# Shaping a minibinder for a CinA C-terminal domain

A tyrosine on a helix near the target's N-terminus forms hydrogen bonds with both an arginine and an aspartate of the binder. Beside it, the binder's third strand pairs with a target strand, while the binder's second helix rests against a target helix. The target is a CinA C-terminal domain-containing protein from Alphaproteobacteria, and the binder is an 83-residue minibinder.

Target sequence: MRSSSEPYAELAASTIKDRLGADWGLAETGAAGPSGNRYGDAAGHTCIAINGRYNRVFTLETNSDSREENMWQFASETLTLFKKVLSEAN

Starting design: MYIEIITLKAASIEDGIDRELTINGIYIKRDDGTEDDGLAVKIKNATPELVEELYKQVEKAKIAPFLKILLYLALDKAYGYLN

Predicted starting complex, target first:
Amino acid sequence: MRSSSEPYAELAASTIKDRLGADWGLAETGAAGPSGNRYGDAAGHTCIAINGRYNRVFTLETNSDSREENMWQFASETLTLFKKVLSEAN
Amino acid sequence: MYIEIITLKAASIEDGIDRELTINGIYIKRDDGTEDDGLAVKIKNATPELVEELYKQVEKAKIAPFLKILLYLALDKAYGYLN
Repeated sequence: MRSSSEPYAELAASTIKDRLGADWGLAETGAAGPSGNRYGDAAGHTCIAINGRYNRVFTLETNSDSREENMWQFASETLTLFKKVLSEAN
Repeated sequence: MYIEIITLKAASIEDGIDRELTINGIYIKRDDGTEDDGLAVKIKNATPELVEELYKQVEKAKIAPFLKILLYLALDKAYGYLN
């Protein structure tokens, strides 16, 4: 199983949640840049997963090689997805 | 491969109510050009005061910028949600 993929993100989110006895697991795996990864993904590629009462997985392509911009966008999108999932759980 | 792990925990008992906010974070920098971030979140009757305690812990932490960004955004969302 390779990193920077949806199956990997799903496994990572469930693993951290279960291992630590938490309510929610969030995982992000990708290439912030300026280079892509060795799997052929461009900089700005990441996969985001949420695991808990509801499970979600999502791929983001920012189309940017700016490492700092990508770090902020990856984090922001992870928490935006988490907020959506929390809204649905209520 | 480089790995960072951090545990942020605040808890209290007020008027018989157990309160907890625990966030465990992990950051991995791989040799294949991938970086991984992860959070595990446990919330039990949390309050904005518990979030403020975790802010103090993040501020003191010497951790990867990626993980620090993720933690600040997570705490900012939690503070707004609980307030």

All structures and binding effects here are model predictions, so experiments might tell a different story. Each trial makes a substitution in the binder and is compared with the running best, initially the starting design.

## The paired strand and the loop before it

Problem: What happens to binding of the target when the binder carries G38I?

Solution: Predicted binding improves greatly. Gly38, on the binder's third strand, has no side chain and only grazes target Ile16, Leu26 and Ala27. Isoleucine settles against Ile16, probably burying hydrophobic surface, and its branched shape generally suits a strand. Elsewhere, binder Lys42, Ile43 and Tyr81 gain contact with target Ala22, Leu86 and Asn90, respectively, while binder Ile69 leaves target Met71. G38I is carried forward.

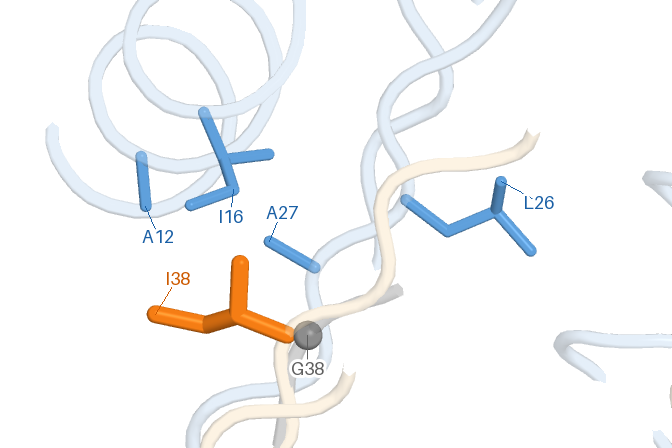
G38I, with the old side chain in gray, the new one in orange, and target Ala12, Ile16, Leu26 and Ala27 in blue. Dashes in these pictures mark polar contacts in a single prediction; the text counts only contacts that most of the models share.

Problem: True or false: A40V would cost the binder some of its binding to the target.

Solution: True, and the predicted loss is large. Ala40, on the same binder strand, nestles against target Ile16 and Leu20. With valine, the binder has no reliable placement on the target. The likely reason is that a methyl group already fills the space, and a branched side chain pushes the paired strands apart.

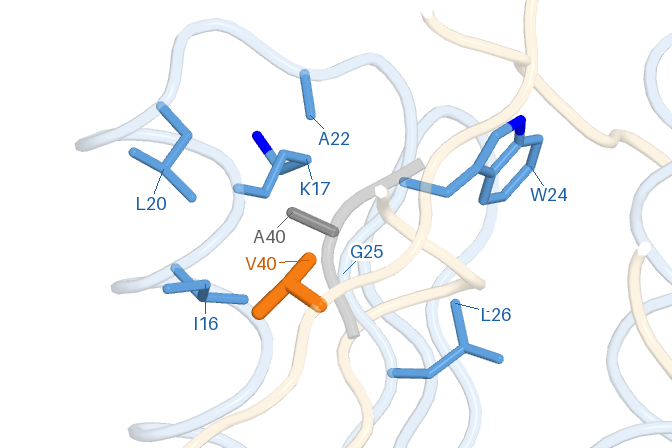
A40V overlaid on the earlier design's pose, near target Ile16, Leu20, Trp24 and Leu26.

Problem: Should D32A go into the affinity-maturation round?

Solution: No; it is predicted to undermine binding severely. Binder Asp32, in the loop before the third strand, hydrogen-bonds to target Ser3 and Tyr39, pairs its backbone with Arg38, and lies against Arg38 and Tyr39. Alanine leaves the modelled complex uncertain, suggesting that the carboxylate anchors this loop.

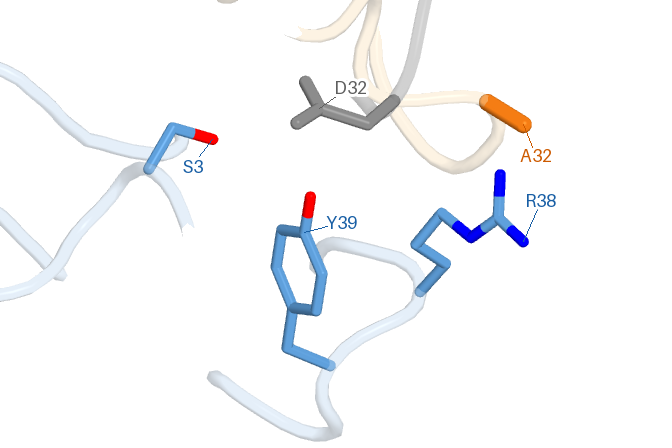
D32A with target Ser3, Arg38 and Tyr39.

Problem: Say whether L39R raises binding.

Solution: It doesn't; it sharply lowers predicted binding. Leu39, on the binder's third strand, meets target Leu26 through both backbone hydrogen bonding and packing. Arginine trades these for a salt bridge with target Glu28. The binder shifts, and its Asn24, Ile26 and Arg30 lose target Leu20, Ile16 and Tyr8, respectively. The charge pair apparently cannot repay the disturbance to the strands.

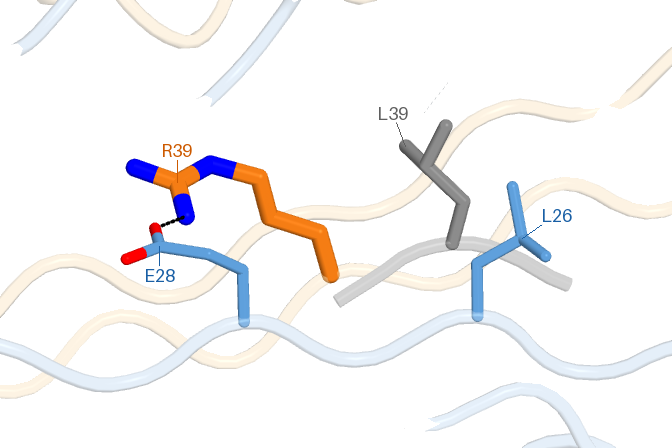
L39R beside target Leu26 and Glu28.

## The second helix and the polar end of the strand

Problem: Does the K77V variant bind the target more tightly than the running best does?

Solution: Yes, it is predicted to bind more tightly. Lys77, on the binder's second helix, leans on target Leu79 and Lys83. Valine keeps both and adds Phe82, although binder Ile43 loses target Leu86, and binder Leu70 and Ala74 ease away from target Leu79. A compact hydrophobic group probably suits this patch, and removing a positive charge near target Lys83 may help. K77V joins G38I in the running best.

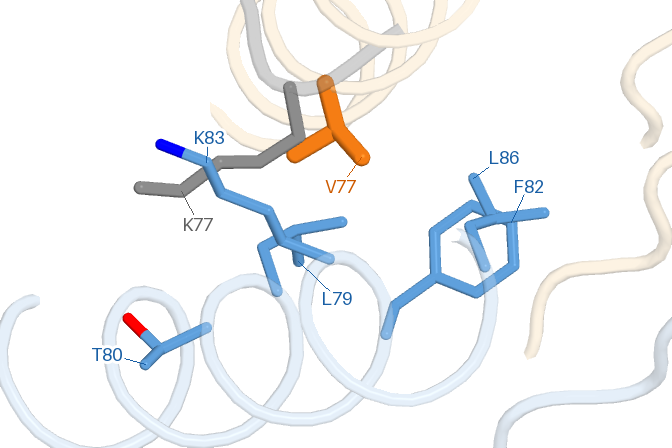
K77V among target Leu79, Thr80, Phe82, Lys83 and Leu86.

Problem: Would the E35D variant bind the target more weakly than the running best, or more strongly?

Solution: Probably neither; the predictions are roughly equal. At this position early in the binder's third strand, both acids keep a backbone hydrogen bond with target Gly30 and a salt bridge with Arg67. Binder Tyr27 gains contact with target Arg67 and Met71, and binder Leu39 with target Leu79, without evident benefit. The binder keeps Glu35.

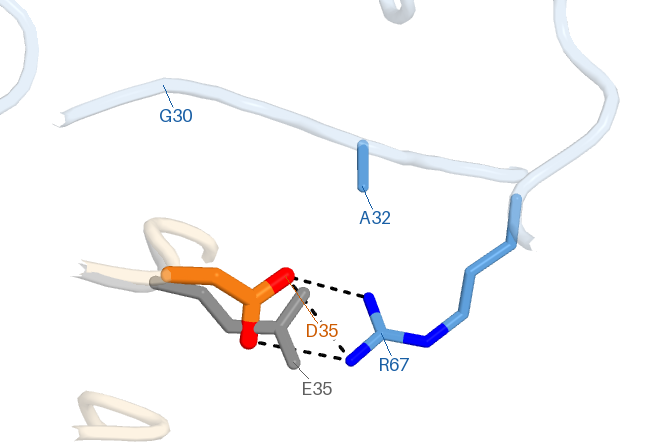
E35D with target Gly30, Ala32 and Arg67.

Problem: What happens to binding when the binder carries T34Q?

Solution: Predicted binding deteriorates badly. Thr34 opens the binder's third strand, hydrogen-bonding to target Ser3 and Ser4 and fitting against them, Thr29 and Gly30. Glutamine yields no dependable bound arrangement. Although it can also form hydrogen bonds, it probably lacks the compact, branched shape that this niche accepts.

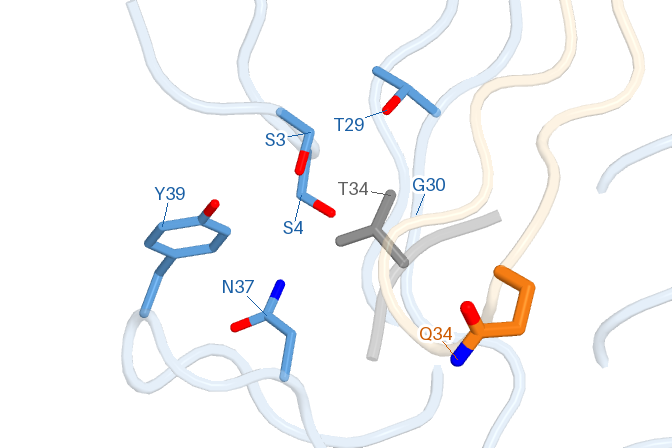
T34Q overlaid on the earlier design's pose, near target Ser3, Ser4, Thr29 and Gly30.

Problem: True or false: V77Y would cost the binder some of its binding.

Solution: True; much of the predicted binding is lost. On the binder's helix, tyrosine still touches target Leu79 and Lys83 and adds a hydrogen bond to Thr80, but it gives up valine's contact with Phe82. Binder Val41 also loses target Phe82, and binder Tyr81 loses target Leu86 and Asn90. The ring may lever this end of the helix away, outweighing gains such as binder Ile38 reaching target Ala12. Val77 stays.

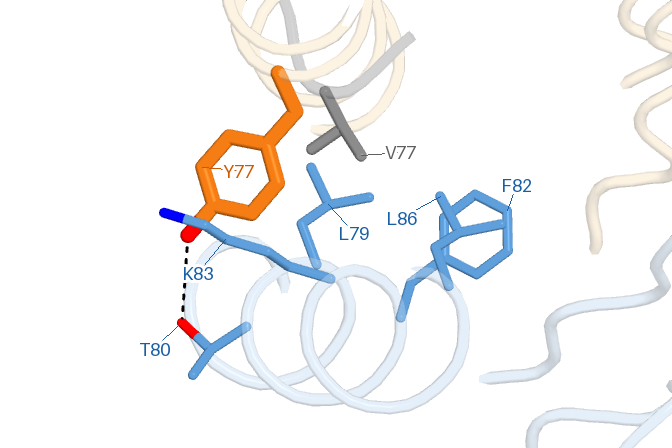
V77Y among target Leu79, Thr80, Phe82, Lys83 and Leu86.

Problem: Should D32I go into the affinity-maturation round?

Solution: No; it is expected to weaken binding greatly. Isoleucine offers bulk in the binder's loop but cannot reproduce aspartate's hydrogen bonds to target Ser3 and Tyr39, and the binder's position becomes unclear. Since alanine also fares poorly, the missing polar group is a likelier cause than size alone.

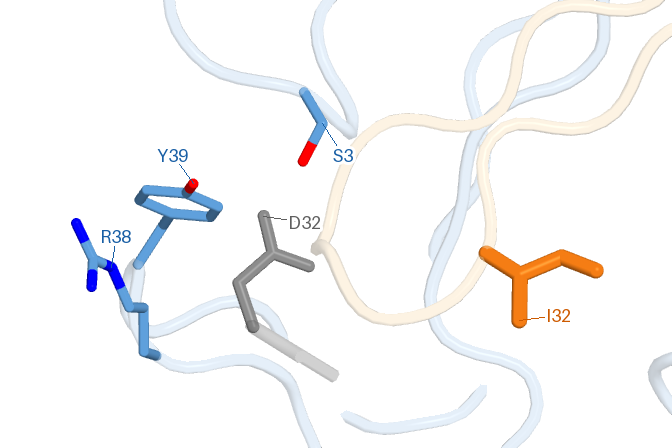
D32I overlaid on the earlier design's pose, near target Ser3, Arg38 and Tyr39.

## Around the sheet and along the helix

Problem: Say whether I13K raises binding.

Solution: It doesn't; predicted binding is flat. Neither isoleucine nor lysine makes lasting contact with the target from this spot on the binder's first strand, which probably explains why the added charge matters so little. The binder keeps Ile13.

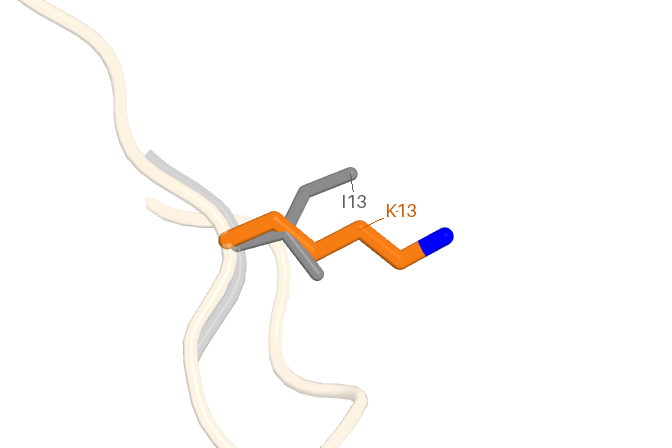
I13K, with no target residue near enough to be drawn.

Problem: Does the N24M variant bind the target more tightly than the running best does?

Solution: No, about as tightly, according to the prediction. Asn24, on the binder's second strand, touches target Leu20. The longer, hydrophobic methionine reaches target Ile16 as well, and the contacts do not explain why this brings no benefit. Asn24 stays.

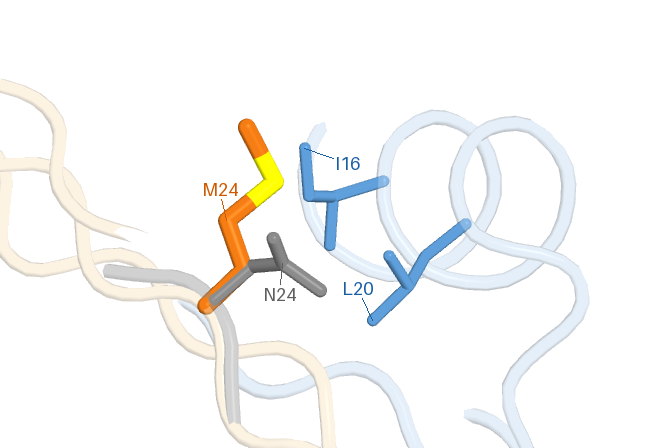
N24M beside target Ile16 and Leu20.

Problem: Would the Y81Q variant bind more weakly than the running best, or more strongly?

Solution: More weakly, the prediction says. Tyr81, near the end of the binder's second helix, lies against target Leu86 and Asn90 and hydrogen-bonds to Asn90. Glutamine keeps Leu86 but lets go of Asn90, bonding to target Ser87 instead, while binder Leu70 regains target Leu79. The broad aromatic ring probably covers this surface better than a flexible amide, and Tyr81 stays.

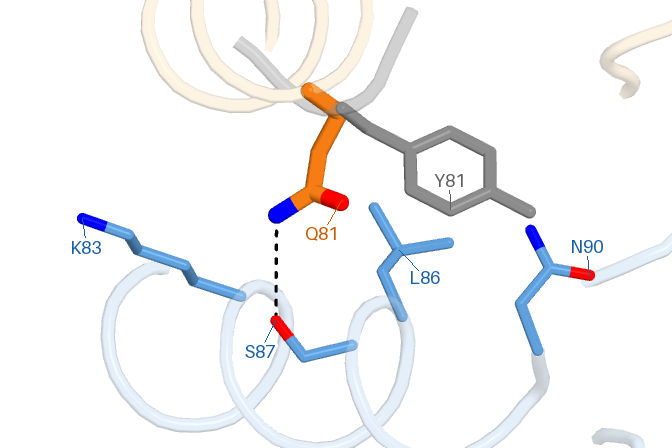
Y81Q with target Lys83, Leu86, Ser87 and Asn90.

Problem: What happens to binding when the binder carries L70E?

Solution: Binding is expected to stay level. In the running best, Leu70 on the binder's second helix only skims target Ala75 and Leu79. Glutamate merely brushes Leu79, against which binder Ala74 now rests. The position seems loosely enough engaged to tolerate a charge. L70E is not carried forward.

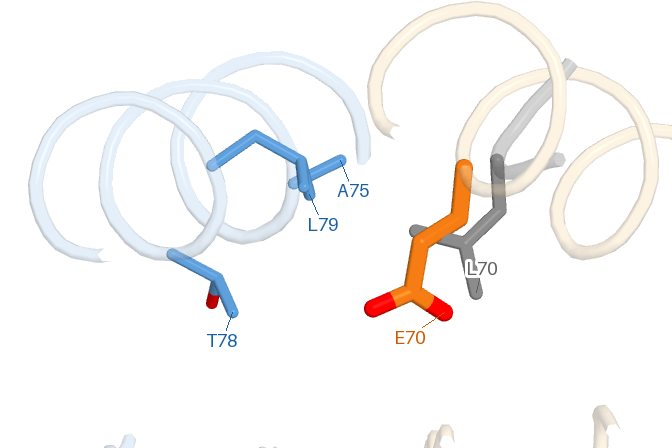
L70E near target Ala75, Thr78 and Leu79.

Problem: True or false: T34D would cost the binder some of its binding.

Solution: True, with a large computed loss. Binder Thr34 fits among target Ser3, Ser4, Thr29 and Gly30, whereas aspartate gives no trustworthy complex. Aspartate is close to threonine in size, so excess length cannot explain both this result and that of T34Q. The niche probably favors threonine's pairing of a hydroxyl and a methyl group.

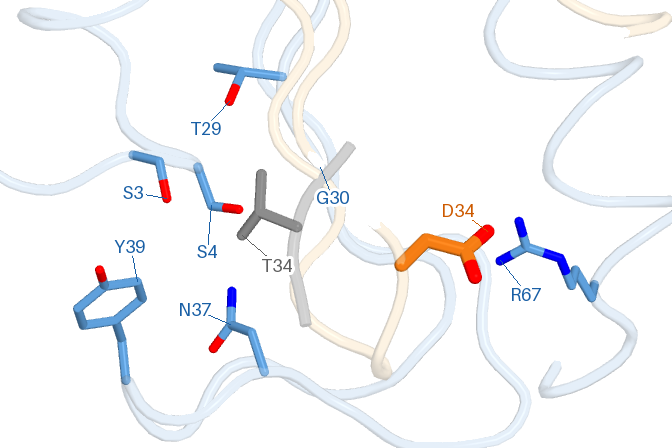
T34D overlaid on the earlier design's pose, near target Ser3, Ser4, Thr29, Gly30 and Arg67.

Problem: Should A74F go into the affinity-maturation round?

Solution: No; it undermines modelled binding. Ala74, on the binder's second helix, hardly reaches target Leu79. Phenylalanine presses against Leu79 and Phe82, and binder Phe66 and Leu70 gain contacts too. However, binder Val41 and Val77 lose target Phe82, and binder Leu39 loses its packing against target Leu26. The ring seems to displace neighbours that already fit well.

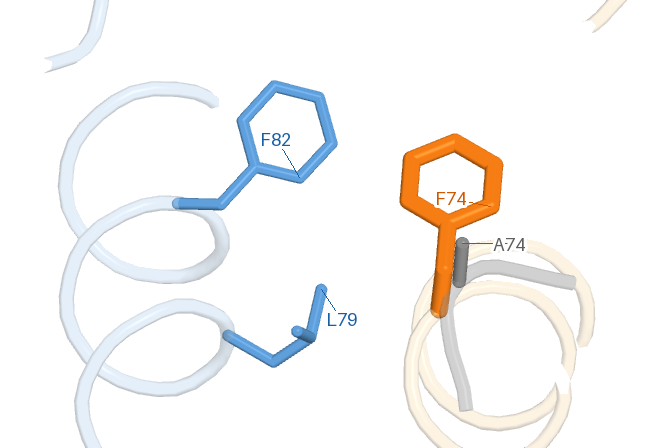
A74F beside target Leu79 and Phe82.

## The strands near target Glu28 and Tyr8

Problem: Say whether D37N raises binding.

Solution: It doesn't; computed binding is about level. Asp37, on the binder's third strand, pairs its backbone with target Glu28, bringing like charges close. Asparagine preserves the pairing and replaces the apparent repulsion with a hydrogen bond. Perhaps water already screens the charges, leaving little to gain. Asp37 stays.

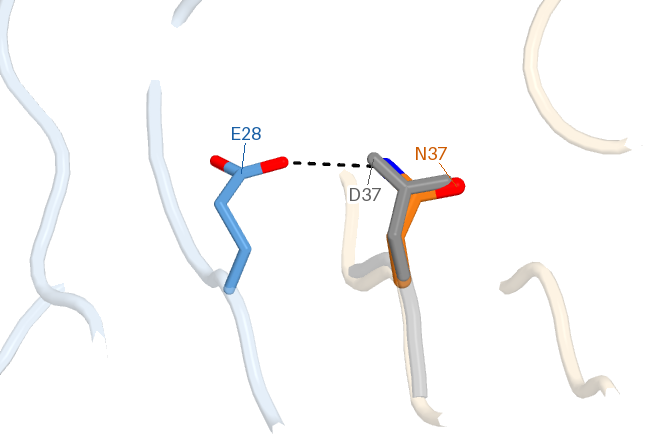
D37N beside target Glu28.

Problem: Does the R30V variant bind the target more tightly than the running best does?

Solution: No, it is predicted to bind far less tightly. Arg30 reaches from the binder's second strand to hydrogen-bond with target Tyr8, the tyrosine that also engages binder Asp36. With the short, nonpolar valine, no convincing placement emerges. Arginine's reach and polar tip probably help secure this end of the interface, and Arg30 stays.

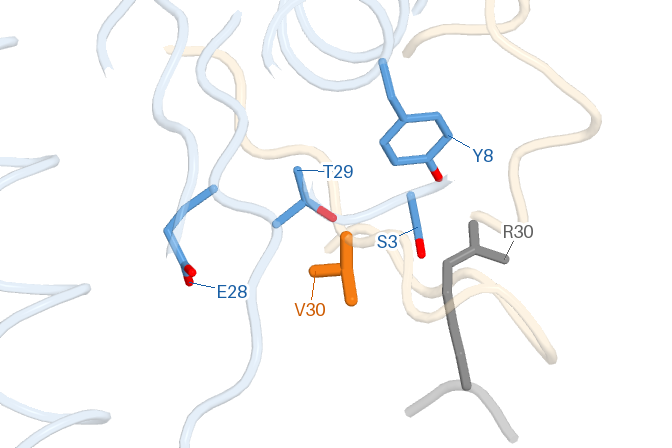
R30V overlaid on the earlier design's pose, near target Ser3, Tyr8, Glu28 and Thr29.

## The whole interface

The best design overall is G38I+K77V, which is predicted to bind far better than the starting design.

Final sequence: MYIEIITLKAASIEDGIDRELTINGIYIKRDDGTEDDILAVKIKNATPELVEELYKQVEKAKIAPFLKILLYLALDVAYGYLN

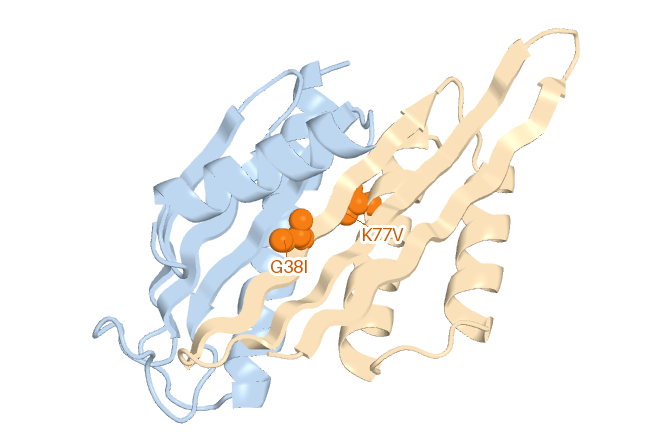
The final complex, with the target in pale blue, the binder in pale orange and the G38I+K77V side chains as orange spheres.

The predictions favor a binder whose third strand pairs with the target backbone from Asp23 to Gly30 and carries closely fitted hydrophobic side chains: isoleucine at 38 against target Ile16, leucine at 39 against target Leu26, and a small alanine at 40. At the polar end, they favor binder Arg30 for target Tyr8, binder Asp32 for target Ser3 and Tyr39, and binder Thr34 for target Ser3 and Ser4. On the binder's helix, they prefer compact Val77 beside target Phe82 and aromatic Tyr81 over target Leu86 and Asn90.

Binder positions 13, 24, 35, 37 and 70 tolerate the substitutions tried, with no predicted gain. The predictions argue against extra bulk at 40 or 74, a large ring at 77, arginine at 39, glutamine at 81, and replacing the polar anchors at 30, 32 and 34.